Reading a nanobody interface on a DUF995 protein

The starting design is a nanobody set against a DUF995 domain-containing protein from Hyphomicrobiales. Every structure and binding change here is a computer prediction, not a laboratory observation. Numbering runs sequentially along each chain, not by an antibody scheme.

Target: MRRVALIFAAAIAAFTTASAAEKAMTGTQLTELLSGGITIKLGGPGMGYSGELVLTADGKGKGEAKTEDGKNTFVLEGMWEVKGDTFCRRWAAFDDGKEVCETWIIIEPNKVRVAVDGKDVGVNSWD

Starting design: QVQLVESGGGLVQAGGSLRLSCAASGRTFSVHIMGWFRQAPGKERESVAAIYLSNGGTHYADSVKGRFTISRDNSKNTVYLQMNSLKPEDTAVYYCAATHAPFNVKEEAFAYWGQGTQVTVSS

Co-folded model of the target and the binder:
């Protein structure tokens, strides 16, 4: 007679896997947030980097980020636009000067995770 | 999609050198960081070196500073890891990795990974 070994993962207390669907900002939400100009905080403590990005109502952006160890600094400068449900930008030093469109996914009322091609690329927040 | 193909691994005596290469193909224009990670048997995978494609800036783990150099070709499609003064503790599978993240070199930011290439440093 064959005895069946039951492998129990004691996951009975694995409550709170309720998938609160994180929600991407719509184009309306992005426009309401950004169109009047805003200062965006890039990353922050414990994230490996921090910085600031000033978006102005004329569609320009200028900012700086640095790595947590202070050894690398990055200049952001160029143009931005909301297209559909995405934030699109063209920074002079990035992407061979090409436009990249980002999805901003709300994780707190004033904080988003940022995705490109479905992959997380960072965190943005604002006051 | 981005595909990464490593080459250059092998067996080398302590004190020797190897050069690893990683060729990137596919939608590479929005890749911001390429780098090398390694995993020794029974250890967690760790960052080794990274290069920021926006400005050529570099990052190195403390254990490899002064011995390893990351570089890129002019097309930015290939990165190299020159490994000098190799030690037995450098023995690991070395992975090329790439990310669309512009600033973050932490492992969780890397979305694309090569198959790995074995480096074995004999004493």

The nanobody's CDR3 lies across the target's strands, with F103 among target Y49, A65, F74, L76 and F94. CDR2 meets target N72, T73 and F74, while CDR1 reaches the loop bearing target F94, D95 and K98. All changes are to the nanobody, and each mutant is built from and compared with the current lead, initially this design.

1. Problem: What follows from F29P, H32E, S54H and F103Y? F29 rests on target D95 and K98, H32 hydrogen-bonds to target D95, S54 touches target F94, and F103 sits among hydrophobic target residues. Solution: The mutant underperforms badly in silico, with no reliable placement. E32 might repel target D95, but no single change can be blamed.

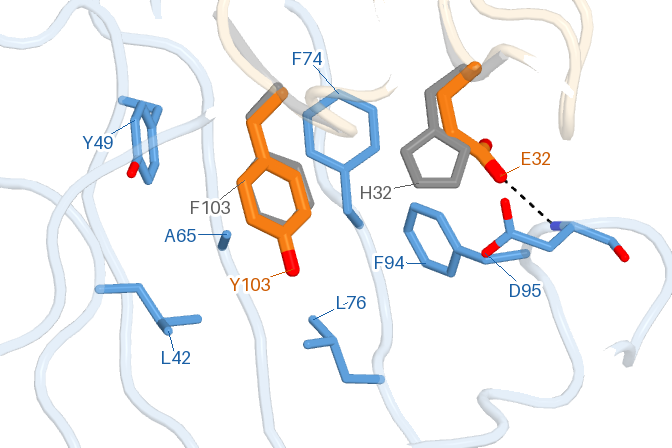
F103Y and H32E near target Y49, F74, F94 and D95, with old side chains gray, new ones orange and target residues blue. The close-ups each come from a single predicted structure, whose polar contacts are dashed; the text follows the consensus of the predictions, so the two can differ.

2. Problem: How do Y52F, F103L, N104S and Y112F fare? Y52 lies against target N72 and F74, F103 and N104 share target Y49, and Y112 grazes target K119. Solution: Binding is far less likely, by the model, and the pose is uncertain. Leucine may fill F103's space poorly, though the other changes cloud that inference.

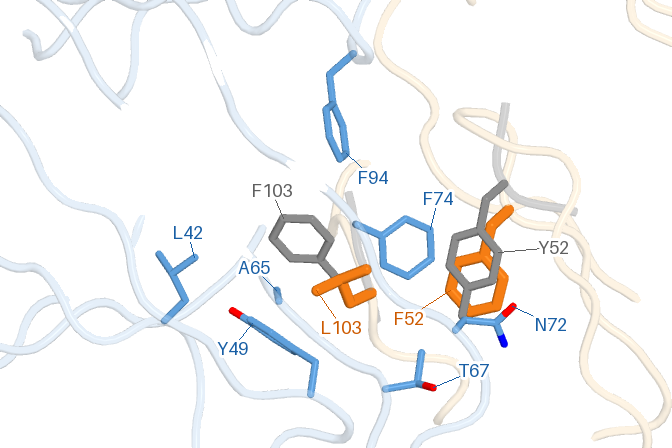
F103L and Y52F beside target Y49, N72, F74 and F94.

3. Problem: T58 hydrogen-bonds to target N72 through its own backbone. What does T58Q do? Solution: The mutant performs about the same in silico and is not kept. The bond survives, presumably because it does not depend on the side chain.

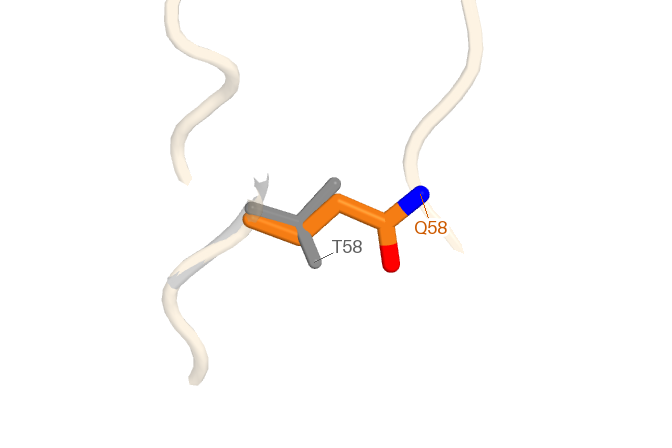
T58Q, with no target residue near enough to draw.

4. Problem: G57 only brushes target N72. What happens with G57K? Solution: By the model, binding is less likely. Lysine merely skims target N72 and T73. Y112 gains contact with target K119, but N55 loses its hydrogen bond to the target T73 backbone, so replacing the flexible glycine may disturb CDR2.

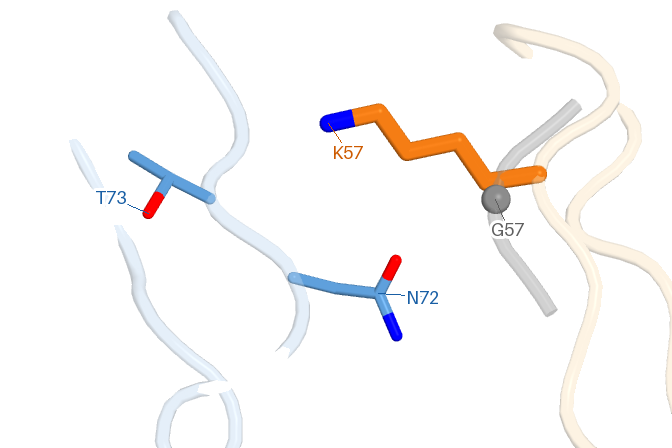
G57K next to target N72 and T73.

5. Problem: What of S30Q, Y52I, A101T and F103P? S30 grazes target D95 and V100, A101 touches target V121, and Y52 and F103 both lean on target F74. Solution: This mutant greatly underperforms in silico and finds no dependable pose. Removing both rings from target F74 is a plausible cause, and proline may also distort CDR3.

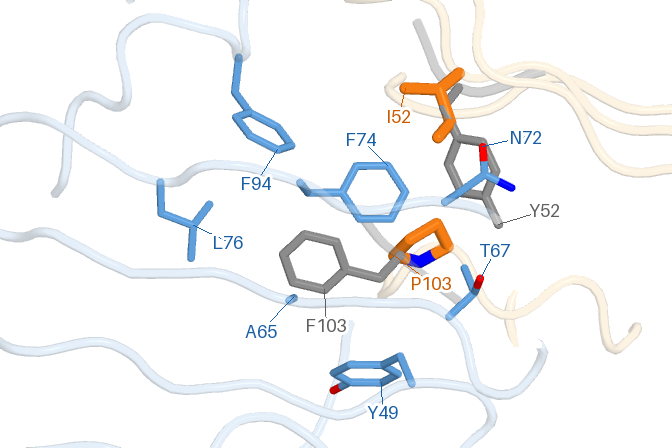
F103P and Y52I, overlaid on the earlier design's pose, near target Y49, N72, F74 and F94.

6. Problem: Y52 and T58 meet target N72, while P102 and F103 touch target F94. How does a mutant with Y52I, T58S, P102V and F103M compare? Solution: It is much less likely to bind, by the model, and cannot be placed with confidence. The replacements at 52 and 103 are hydrophobic, which hints that ring shape matters too.

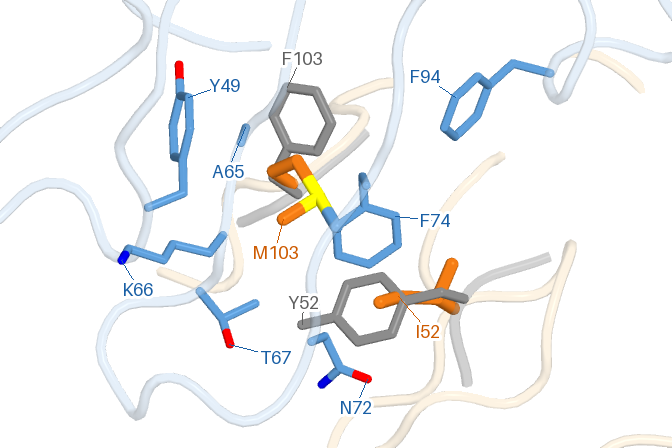
F103M and Y52I among target Y49, T67, F74 and F94.

7. Problem: P102 rests on target F94. What comes of P102M? Solution: The mutant strongly outperforms in silico and becomes the current lead. M102 keeps target F94 and reaches target R89 and W91, and F29 picks up target V100. The long, flexible side chain probably covers nonpolar surface that proline cannot reach. That apparently outweighs N55 losing target T73 and F74, and F103 losing target F94.

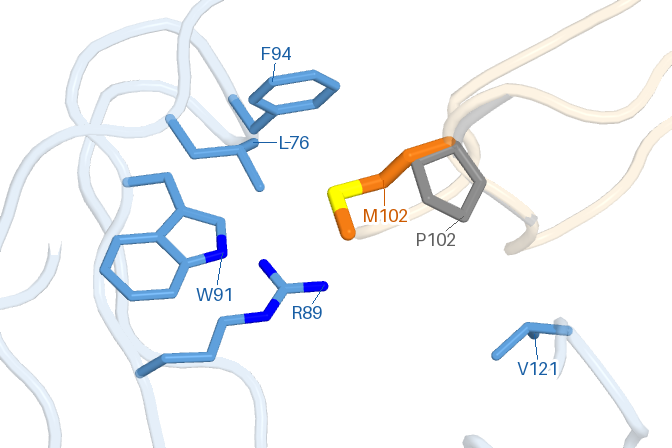
P102M with target R89, W91 and F94.

8. Problem: What results from S54R, H100K, A101M and Y112M? S54 touches target F94, H100 target V116 and A101 target V121, while Y112 skims target D117 and K119. Solution: The chance of binding falls sharply, by the model. R54 hydrogen-bonds to the target A93 backbone, K100 forms a salt bridge with target D117, and M101 adds target D120. However, M112 has no steady partner, M102 loses target R89, and T58 loses target N72. The longer side chains may gain their contacts by displacing existing ones.

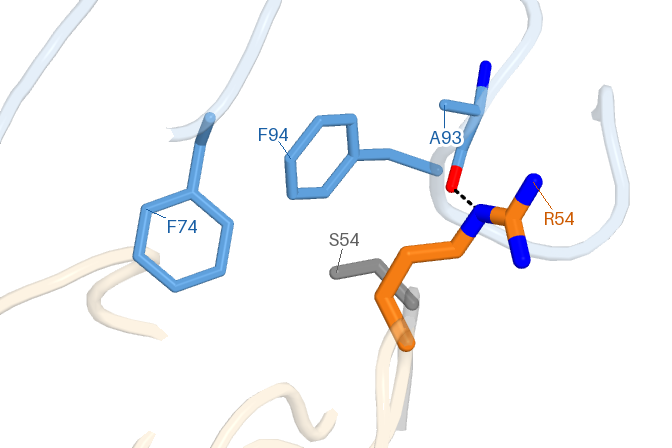
S54R near target F74, A93 and F94.

9. Problem: Where do F29L, G57M, A101K and F103S lead? F29 covers target D95, K98 and V100, G57 brushes target N72, A101 touches target V121, and F103 meets target Y49, A65, F74 and L76. Solution: The mutant heavily underperforms in silico, without a trustworthy pose. Small, polar serine probably leaves F103's hydrophobic neighbors uncovered, though its share of the loss is unknown.

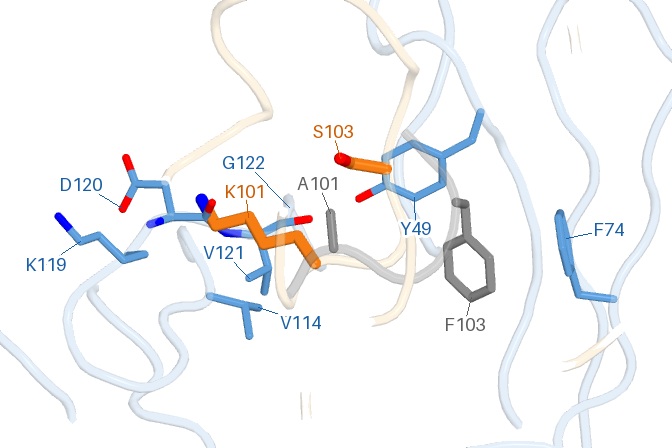
F103S and A101K, superimposed on the earlier design's pose, near target Y49, F74 and V121.

10. Problem: How do S30K, A101W, F103Y and N104L fare? S30 contacts target D95 and V100, A101 touches target V121, F103 occupies its hydrophobic patch, and N104 meets target Y49 and hydrogen-bonds to the target M47 backbone. Solution: The model rates binding far less likely. K30 pairs with target D117, and W101 spreads onto target Y49, D120 and G122. Yet Y103 loses target L76, L104 trades its contacts for target G48, and M102 loses target R89. Added bulk may unseat CDR3.

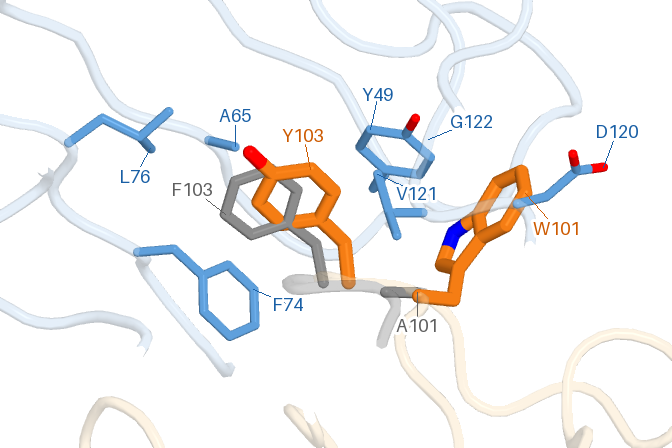
F103Y and A101W with target Y49, F74, L76 and V121.

11. Problem: Y112 makes only faint contact with target D117 and K119. What does Y112W do? Solution: It underperforms in silico. Tryptophan finds no lasting partner, while F29 loses target V100 and N104 its bond to target M47. The larger ring may shift the loops indirectly.

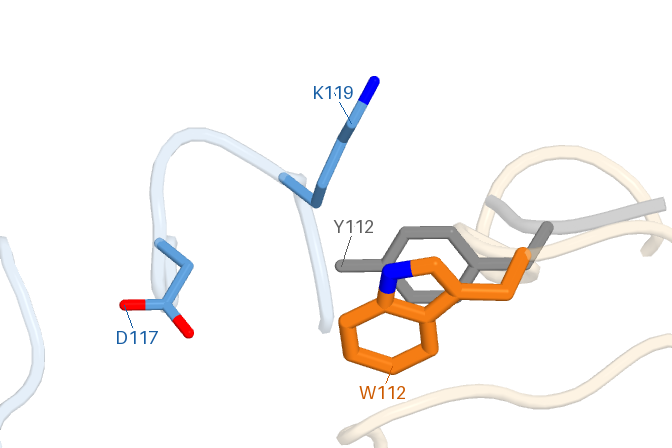
Y112W near target D117 and K119.

12. Problem: What follows from H32N, Y52F, A101S and K106G? H32 meets target F94 and D95, Y52 target N72 and F74, and A101 target V121. K106 contacts target G46 through G48 and forms a salt bridge with target E68. Solution: The mutant is more likely to bind, by the model, and becomes the current lead. N32 hydrogen-bonds to both the side chain and backbone of target D95, S101 bonds to the target V121 backbone, and F52 adds target T67. G106 makes no steady contact, but N55 regains target T73 and F103 reaches target L42. Compact polar groups may suit these backbone sites, although no change can take the credit alone.

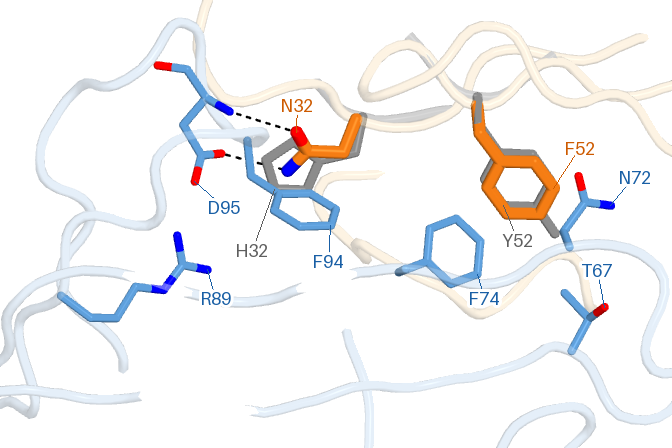
Y52F and H32N beside target T67, F74, F94 and D95.

13. Problem: F52 lies on target T67, N72 and F74. What happens with F52V? Solution: In silico, the mutant underperforms by a wide margin. Valine retains only target F74, and T58's bond to target N72 disappears, as do some CDR1 contacts. A short, branched side chain seems unable to span the surface the ring covers.

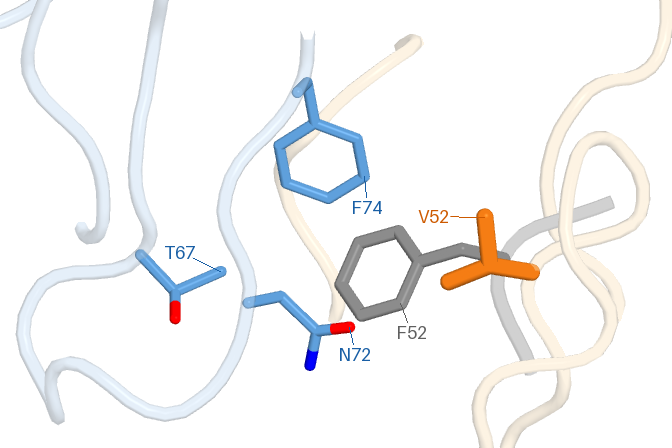
F52V against target T67, N72 and F74.

14. Problem: Starting from that same F52, how does F52Y compare? Solution: Binding is about equally likely, by the model, and F52 stays. Tyrosine loses target T67 but holds target N72 and F74, while S54 gains target A93 and N55 gains target F74. Either ring appears to serve, so Y52F probably contributes little to the gain in mutant 12.

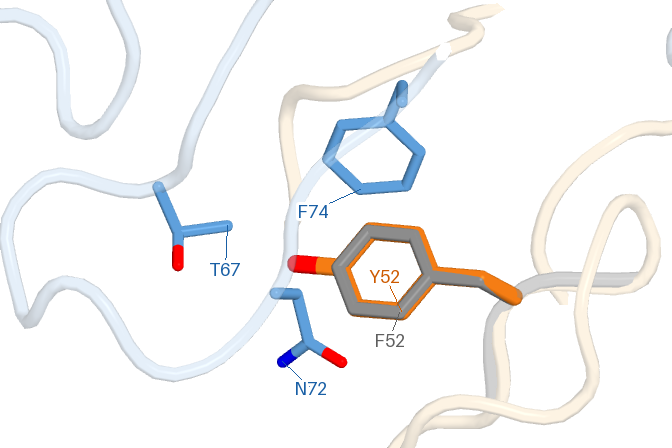
F52Y alongside target T67, N72 and F74.

15. Problem: What of N32G, S101Y, A109L and Y112Q? N32 and S101 hydrogen-bond to target D95 and V121 respectively, A109 grazes target D120, and Y112 rests on target K119. Solution: The mutant severely underperforms in silico, and its placement is unreliable. Glycine has no side chain to offer target D95, and tyrosine may crowd position 101, but these effects cannot be separated.

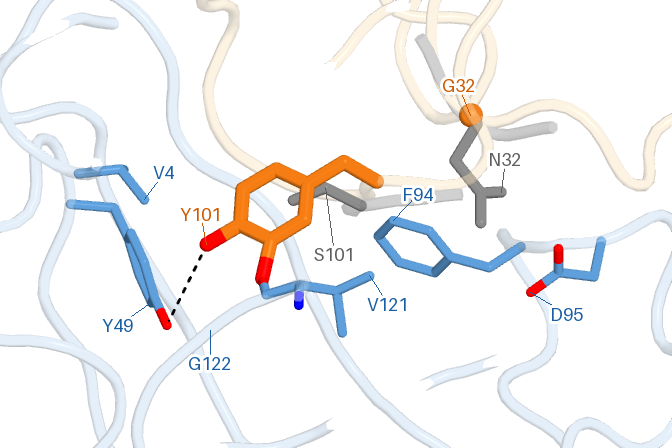
S101Y and N32G near target Y49, F94, D95 and V121.

16. Problem: How do F29Y, F52Q, H100M and A109R fare? F29 touches target D95, D96 and K98, F52 spans target T67, N72 and F74, H100 meets target V116 and K119, and A109 skims target D120. Solution: By the model, binding is much less likely. The pose shifts, and N32 and S54 both lose target F94. Y29 keeps its partners, M100 adds target D117, and R109 forms a salt bridge with target D120. Q52, like valine, holds only target F74, making the missing ring a likely contributor.

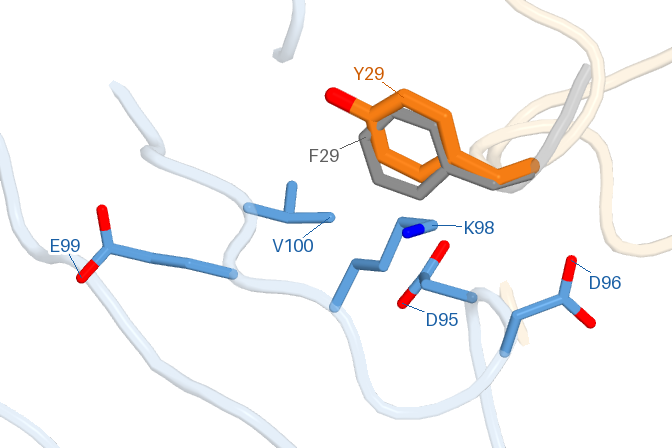
F29Y by target D95, D96 and K98, with the old binder overlaid on the new pose.

The best design is mutant 12, carrying P102M plus H32N, Y52F, A101S and K106G. It far outperforms the start in silico, with a confidently predicted interface.

Final design: QVQLVESGGGLVQAGGSLRLSCAASGRTFSVNIMGWFRQAPGKERESVAAIFLSNGGTHYADSVKGRFTISRDNSKNTVYLQMNSLKPEDTAVYYCAATHSMFNVGEEAFAYWGQGTQVTVSS

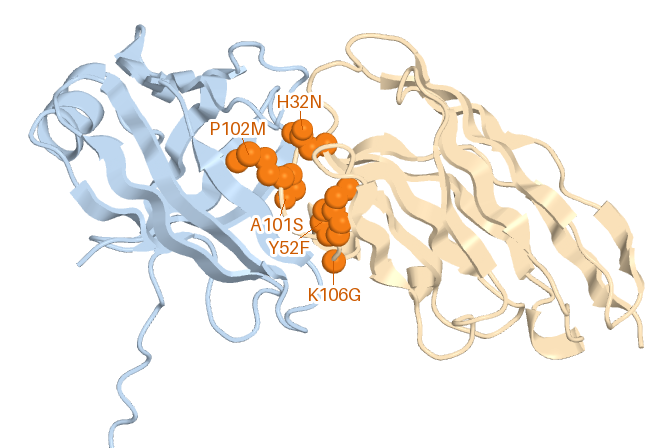
The final complex, with the target pale blue, the binder pale orange and side chains that differ from the start as orange spheres.

The predictions favor a binder that covers this target's hydrophobic surface. The clearest evidence supports a long, flexible nonpolar side chain at 102, reaching target R89, W91 and F94, and an aromatic ring at 52 over target N72 and F74. F103 looks central, contacting target L42, Y49, A65, F74, L76 and F94. Every mutant replacing it fares far worse, though it is never changed alone.

Around this core, the favored design has F29 on the target D95 loop and compact hydrogen-bonding residues at 32 and 101, facing target D95 and V121. Position 58 tolerates threonine or glutamine. The predictions argue against valine at 52, lysine at 57, tryptophan at 112 and, less certainly, bulk at 101. New salt bridges to target D117 or D120 do not rescue the mutants carrying them, so preserving the packing appears to matter more than adding charge.